Nanobody design against an Hpt domain-containing protein from Sessilibacter corallicola

A phenylalanine, one helical turn from an arginine, is the landmark of this site on the Hpt domain-containing protein of Sessilibacter corallicola. Around it lie hydrophobic and charged residues, mostly on helices. Every structure and outcome here is a computed view of the interface, and none comes from the lab.

Target sequence: MAETKYFDSYALSSLKEILAGDFENLLSAYRKDVCEHFDVILHHLKQDDRSGVLKSVHSLKGSSGNIGALAFSKICENFETSVKDNEDSSIEENSRLFFESKTPLLLEIDSLLETCC

Starting nanobody: QVQLVESGGGLVQAGGSLRLSCAASRSSFLILLMGWYRQAPGKQRELVADITFDGEANYADSVKGRFTIARDNAKNTAYLQMNSLKPEDTAVYYCNALIPLRLSSNLWGQGTQVTVSS

The two are predicted to dock like this:
């Protein structure tokens, strides 16, 4: 049984069944959404814009949940919560997990796109 | 608290080369971005180059093809190789590091003078 780090296998299977051929398009759109939000978050961090970071992370949490990337959605939630609570040690830990997830998440998405076609 | 230690500046003839280094003290923080800005007298501070922790580099148009930024994450050190230097590159070069502590942590070095004589 193949194991994914960020995607929940049951959520993924359910979505593939419901969406059939449209799943690839939705997953491709999600990949673009991930890239765009990471860029936006970096920009807001450079400008010390907490509100912008929160809005972008919140949006990414939602889209990740909808596509079945449940572990990544939880990483987004933890980062969002630590920023809202203004807890320095939590921000440090959760931002590390969040930013370190970008490349492996994109690779996992690319792997899913390759095999679902 | 993370501190930035800069080195490598100085005086060089036009067409010459210099290599700047910026080392961040080791901590538990992820350093998202390392790079250099420069400021000539009477001008605004401008981005020269930066590089993400996963190796994505960005350059100002005025230095593309002449400058190369690199990063050694094991040492938390960034390097700026500056080739084909021009008098227009004369400025104080400031190392910058982005660490998302309270989402407001831009760290700056003290600055390194680079002087390119004609």

Numbering is sequential along each chain, with no antibody scheme applied. At the start, the binder's CDR1 lies along target E92, R96 and F99, CDR2 reaches target F99, E100, T103 and K46, and CDR3 covers target L45, K46, D48, D88 and S95. Each design changes the reference, meaning the best binder so far, which is initially the starting nanobody.

Design 1. Here is the call for D50->Y, T52->L and S104->K: predicted binding is sharply down. Binder D50 in CDR2 forms a salt bridge with target K46, which tyrosine cannot do, while T52 and S104 only graze target L42 and D48. The variant cannot be placed with confidence, so its contacts and the cause of the loss are uncertain.

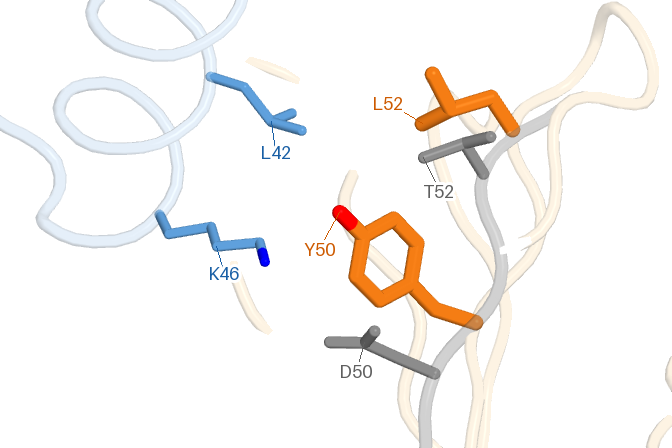
D50->Y and T52->L near target L42 and K46, with old side chains gray, new ones orange and target residues blue. Only one of the repeated predictions is pictured each time, with dashes for its possible hydrogen bonds; a bond that most other predictions lack is treated as absent in the text.

Design 2. Expected effect on affinity, L30->N with D54->Y and L101->F: detrimental. In CDR1, N30 still rests against target R96 and adds a backbone hydrogen bond to target E92. Y54 trades a hydrogen bond with target T103 for packing against target F99, and F101 in CDR3 loses the leucine's contact with target D88. Any of the changes could be responsible.

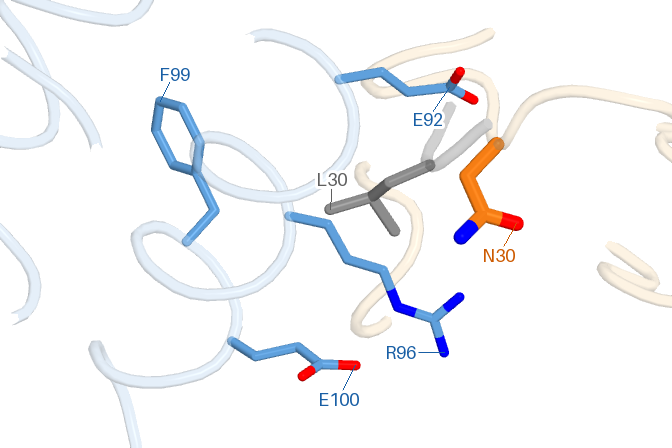
L30->N with target E92, R96, F99 and E100.

Design 3. Flag on S28->G: possible no-op for predicted affinity. Glycine gives up the serine's hydrogen bonds to target E92 and R96, and CDR2 loses contact with target E100 and T103. Binder R26 gains a salt bridge to target E92, which may compensate. The reference stays unchanged.

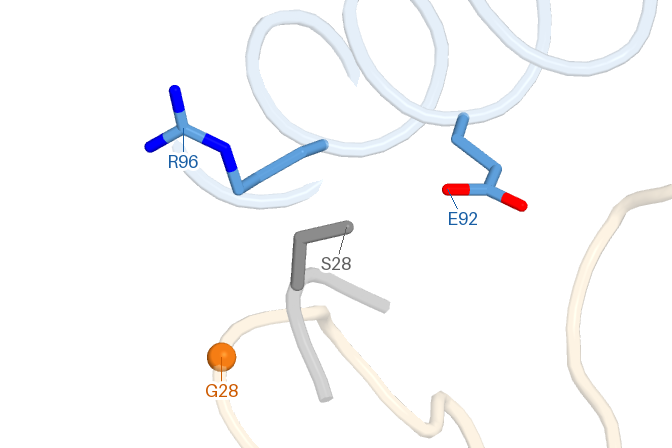
S28->G with target E92 and R96.

Design 4. Change: L33->F. Modelled effect on the binder's hold on the target: much looser. The ring keeps this CDR1 position against target K46 and also reaches target L42, while CDR2 loses target E100 and T103. Those same losses are tolerated in design 3, so the contacts do not explain the drop. The ring may simply be too bulky here.

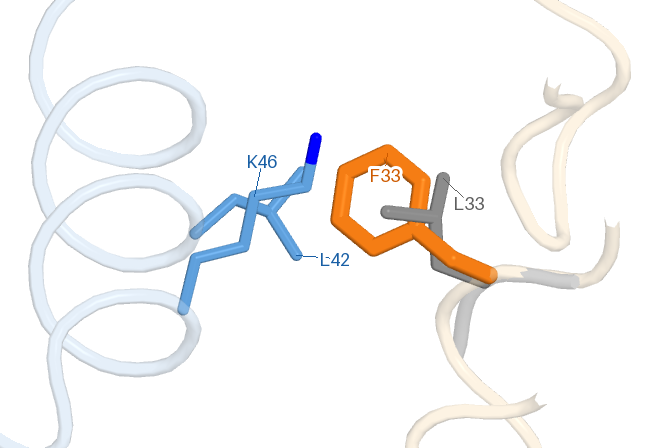
L33->F with target L42 and K46.

Design 5. The binder bearing F29->K, D54->S and P100->N is predicted to engage the target far less tightly than the reference does. The original residues meet target E92, T103, and L45 with S95, respectively. No reliable pose emerges for the variant. A polar amide may suit the surface at target L45 poorly, but that change is not tested alone.

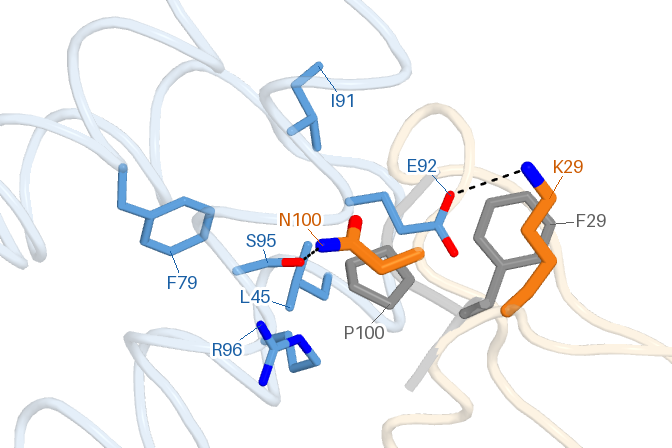
P100->N and F29->K with target L45, F79, I91, E92, S95 and R96.

Design 6. Here is the call for L30->F: predicted binding is up. Leucine touches only target R96, whereas phenylalanine spreads across target S95, R96 and F99, and its backbone hydrogen-bonds to target E92. A broad ring against an arginine and another aromatic plausibly outweighs the hydrogen bonds lost from binder S28 to target R96 and binder D54 to target T103. This becomes the reference.

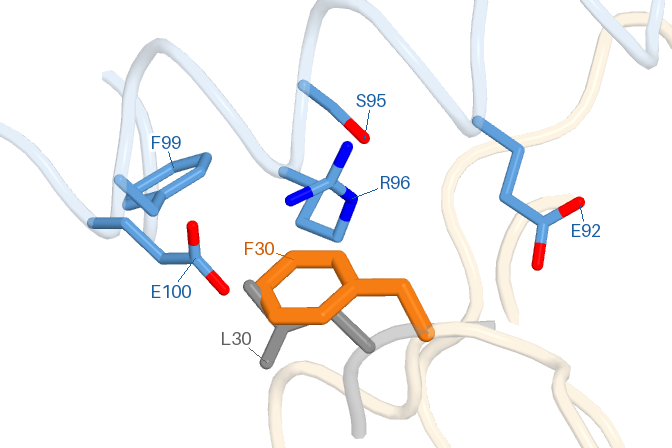
L30->F with target E92, S95, R96, F99 and E100.

Design 7. Expected effect on affinity, L101->M with R102->S and N106->D: detrimental. In CDR3, M101 only brushes target D88 and I91. S102 replaces the salt bridge to target D88 with a hydrogen bond. D106 loses the asparagine's bond to the backbone of target K46 and puts a negative charge near target D48, to which binder S104 no longer bonds. Repulsion is a plausible contributor.

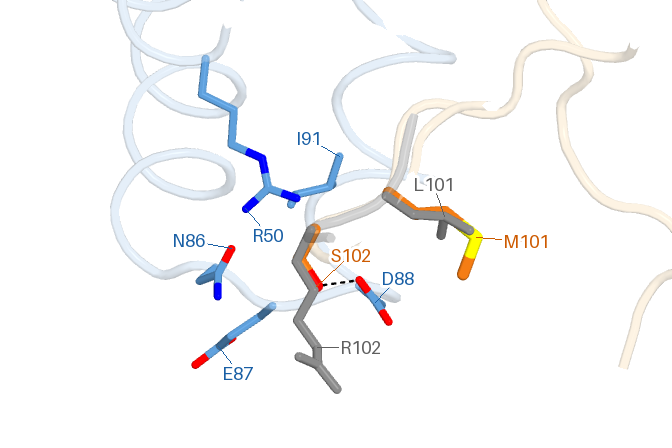
R102->S and L101->M with target R50, N86, D88 and I91.

Design 8. Flag on F29->Y, P100->H, L101->W and N106->E: possible large loss of predicted affinity. In the reference these positions meet target E92, L45 with S95, D88, and the K46 backbone, respectively. Crowding in CDR3 or another acid near target D48 could matter, but the variant's placement is too uncertain to tell.

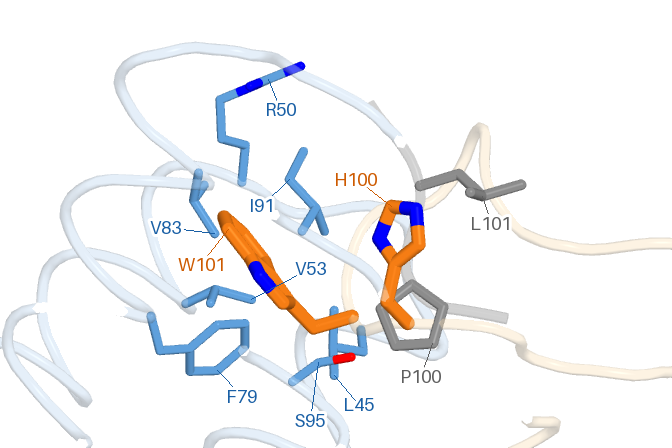
L101->W and P100->H, laid onto the earlier design's pose, with target L45, F79, I91 and S95.

Design 9. Changes: S28->G, F29->L, L101->H and R102->S. Modelled effect on the binder's hold on the target: tighter. H101 keeps the leucine's packing against target D88 and adds a hydrogen bond to it. S102 loses the salt bridge but bonds to target D88 through both side chain and backbone, and stays against target N86. G28 and L29 make little or no contact. Neutral donors seem to suit this aspartate, although no single change can be credited. All four carry into the new reference.

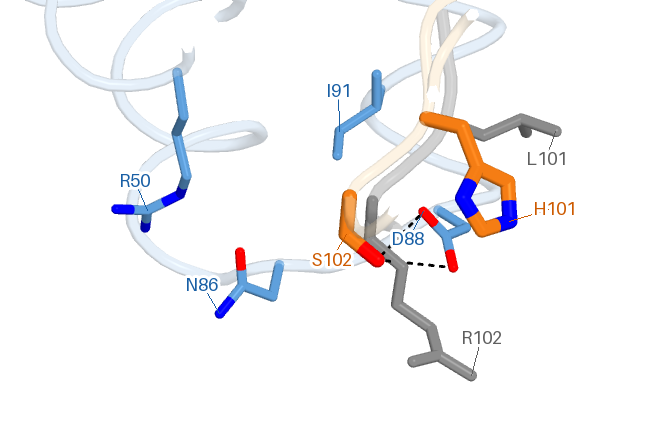
R102->S and L101->H with target R50, N86, D88 and I91.

Design 10. The binder bearing P100->V, L103->R and S105->N is predicted to engage the target more tightly than the reference does. V100 keeps the proline's contacts with target L45 and S95 and extends to the hydrophobic target F79 and I91. Where serine offers only a backbone bond to target D48, N105 adds side-chain bonds to target D48 and the L45 backbone, and leans against L45. Position 103 has no lasting contact before or after. The gains apparently outweigh lost contacts at target L42 and K46, including the salt bridge from binder D50. This becomes the reference.

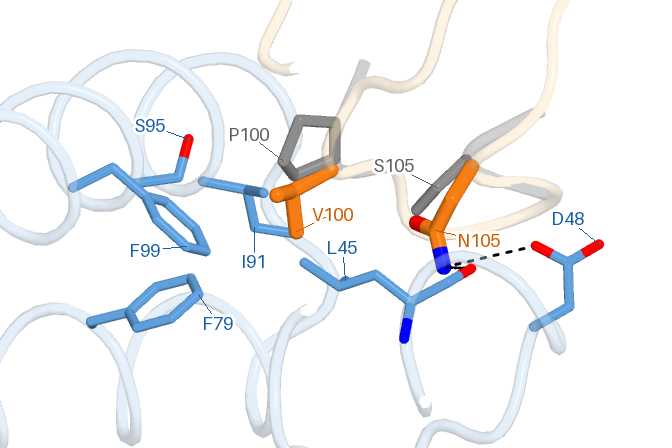
P100->V and S105->N with target L45, D48, F79, I91 and S95.

Design 11. Here is the call for G28->N, F53->V, H101->L and N106->Q: predicted binding is sharply down. V53 no longer reaches target F99 and E100, and L101 cannot hydrogen-bond to target D88. N28 stays marginal at target E92, and Q106 preserves the bond to the target K46 backbone. The losses at 53 and 101 are the likelier causes.

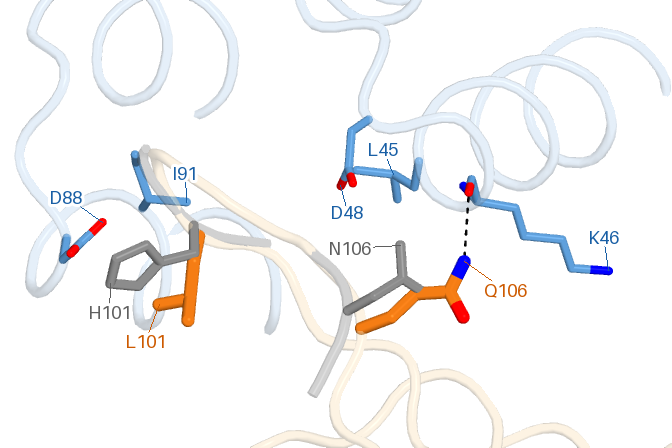
H101->L and N106->Q with target L45, K46, D48, D88 and I91.

Design 12. Expected effect on affinity, L29->R with V100->Y, S102->F and N105->Y: strongly detrimental. R29 gains a salt bridge to target E92 as binder R26 loses its own. Y100 reaches target V83 but leaves S95. F102 sits against target N86 and D88 without the serine's hydrogen bonds, and Y105 lets go of target L45 and D48. Added bulk seems a poor exchange for those polar contacts.

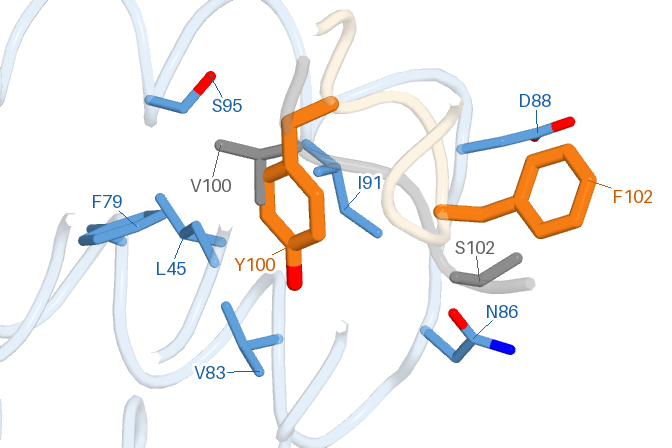
V100->Y and S102->F with target L45, F79, V83, N86, D88 and I91.

Design 13. Flag on H101->L: possible loss of predicted affinity. Leucine only skims target D88 and I91, where histidine both packs against and hydrogen-bonds to D88. Binder F30 also loses its backbone bond to target E92. Made alone, this change supports histidine's value, probably as a partner for the carboxylate.

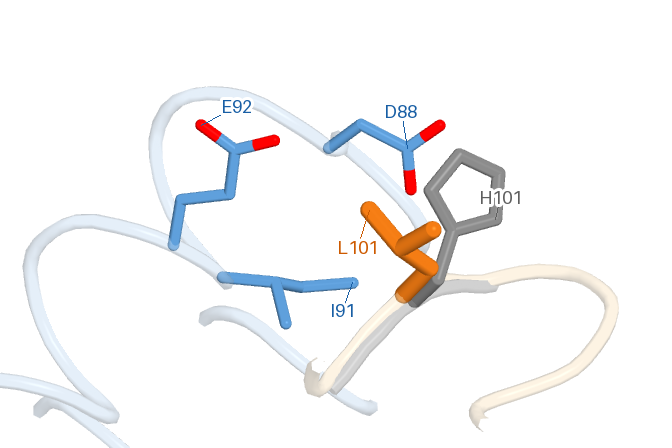
H101->L with target D88, I91 and E92.

Design 14. Change: F53->Y. Modelled effect on the binder's hold on the target: neither tighter nor looser. The ring stays against target F99 and the hydroxyl bonds to that residue's backbone, while contact with target E100 and the bond from binder F30 to target E92 are lost. Either aromatic seems to serve, and the reference keeps F53.

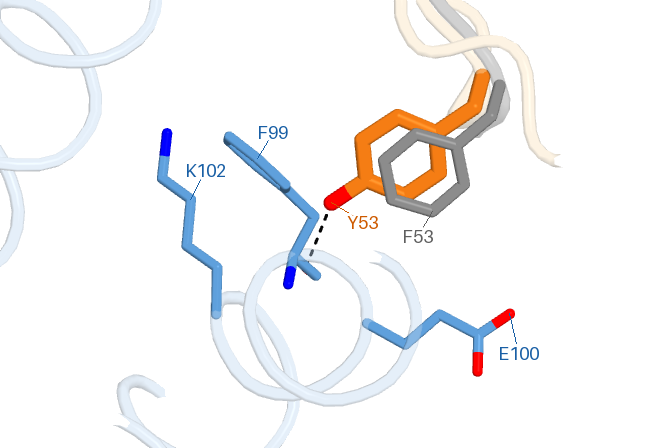
F53->Y with target F99, E100 and K102.

Design 15. The binder bearing F30->W, V100->L and S102->N is predicted to engage the target less tightly than the reference does. W30 and L100 keep their predecessors' partners, and W30 adds a hydrogen bond to target E100. N102, however, only grazes target N86, and both it and binder H101 lose target D88. That lost grip may explain the result, though any of the changes could cause it.

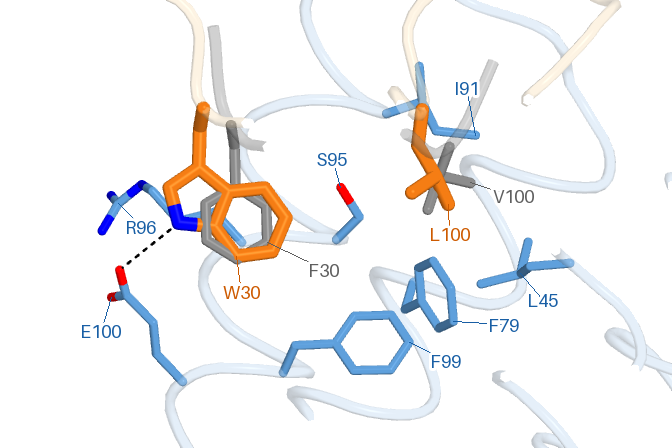
F30->W and V100->L with target L45, F79, I91, S95, R96, F99 and E100.

Design 16. Here is the call for N105->D: predicted binding is sharply down. Aspartate has nearly the same shape and still rests against target L45, but it cannot donate the amide's hydrogen bonds to target D48 and the L45 backbone. It also brings like charge close to D48. A new salt bridge with target R50 apparently fails to make up for this.

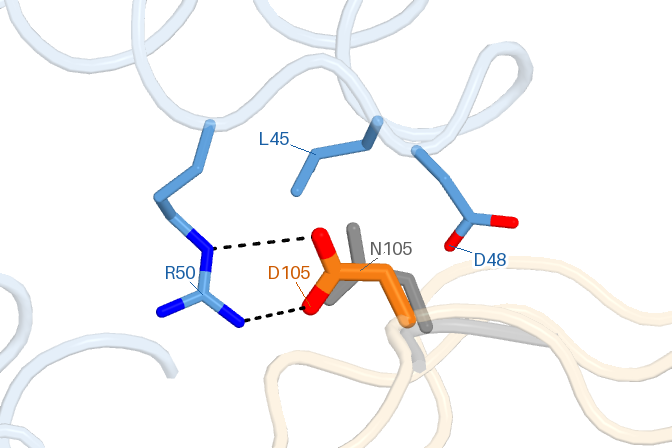
N105->D with target L45, D48 and R50.

Design 17. Expected effect on affinity, F30->Q with D50->E, S102->Y and N105->L: strongly detrimental. Q30 retains only target R96, while E50 forms a salt bridge with target K46. Y102 lies against target E87 and D88, and L105 against target D48, both without the former hydrogen bonds. Several anchors weaken together, so the blame cannot be divided.

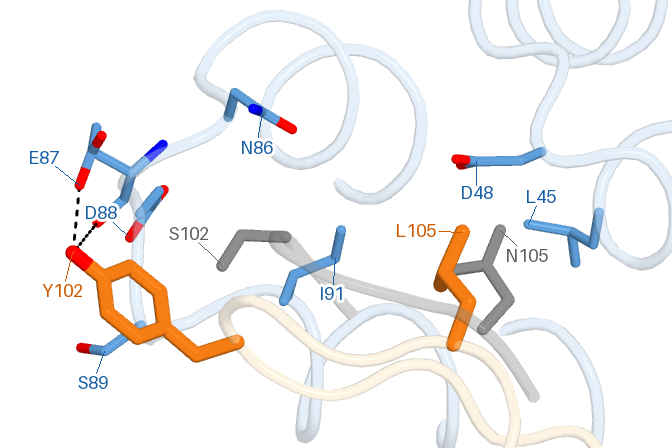
S102->Y and N105->L, with the old binder laid onto the new pose, near target L45, D48, N86, E87 and D88.

Design 18. Flag on N105->K: possible large loss of predicted affinity. Lysine forms a salt bridge with target D48 but gives up the asparagine's hydrogen bonds and its contact with target L45. Binder S104 loses target D48, and binder F30 loses target E92 and S95. With design 16, this suggests that the position needs a short, well-placed donor more than either charge.

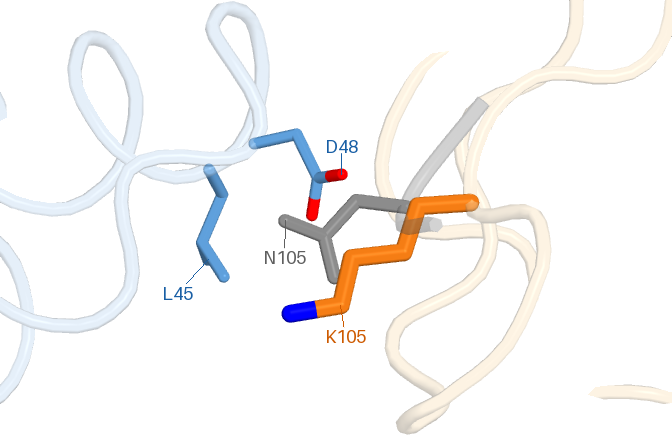
N105->K with target L45 and D48.

Design 19. Changes: V100->S, S104->Y and N105->H. Modelled effect on the binder's hold on the target: much looser. S100 largely withdraws from the hydrophobic patch, and Y104 leaves target D48 to cover target L45, F79 and I91 and bond to target S95. H105 makes no stable contact, and binder H101 loses its bond to target D88. Refilling the patch from another position seems not to replace the lost polar anchors.

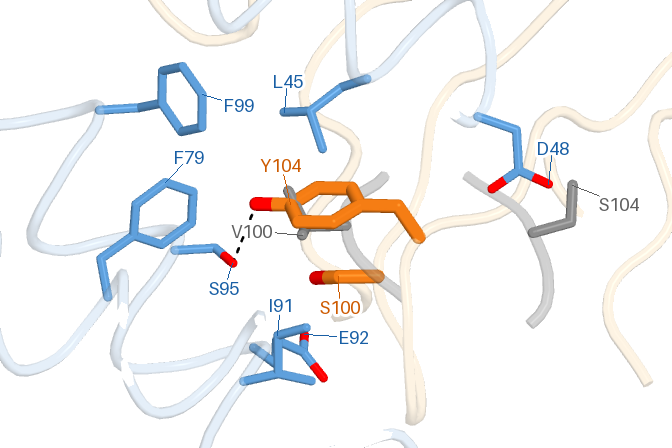
V100->S and S104->Y with target L45, D48, F79, I91 and S95.

The best overall is design 10, with a confidently modelled interface and far better predicted binding than the start. It carries S28->G, F29->L, L30->F, P100->V, L101->H, R102->S, L103->R and S105->N.

Final nanobody: QVQLVESGGGLVQAGGSLRLSCAASRSGLFILLMGWYRQAPGKQRELVADITFDGEANYADSVKGRFTIARDNAKNTAYLQMNSLKPEDTAVYYCNALIVHSRSNNLWGQGTQVTVSS

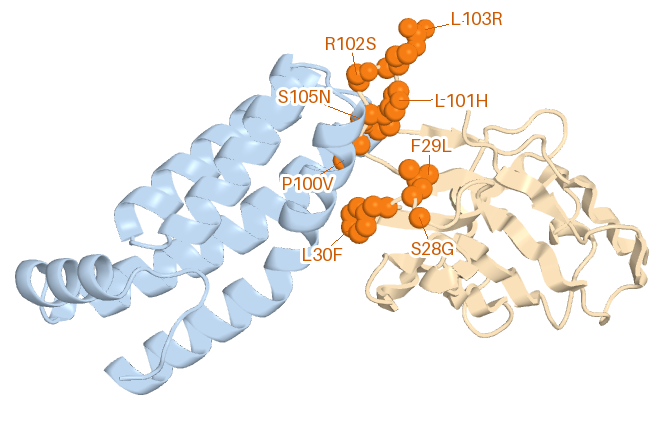
The whole final complex, with the target pale blue, the binder pale orange and side chains that differ from the start as orange spheres.

For this target, the predictions favor hydrophobic packing flanked by neutral hydrogen-bond donors. Binder F30 covers target S95, R96 and F99, and phenylalanine or tyrosine at binder 53 meets F99 as well. Binder V100 supplies a compact hydrophobe for target L45, F79 and I91, although its contribution is never isolated. Binder L32 and L98 extend the packing, and R26 pairs with target E92.

At the target's loop aspartate D48, the predictions favor asparagine at binder 105, supported by S104 and by N106 on the target K46 backbone. At target D88, they favor histidine at binder 101 beside serine at 102. They disfavor aspartate or lysine at 105, leucine at 101 and phenylalanine at 33. On weaker evidence from combined changes, they also argue against acids at 106, polar residues at 100 and large rings at 102. An extra salt bridge is not expected to rescue a design that gives up the hydrogen bonds of binder N105.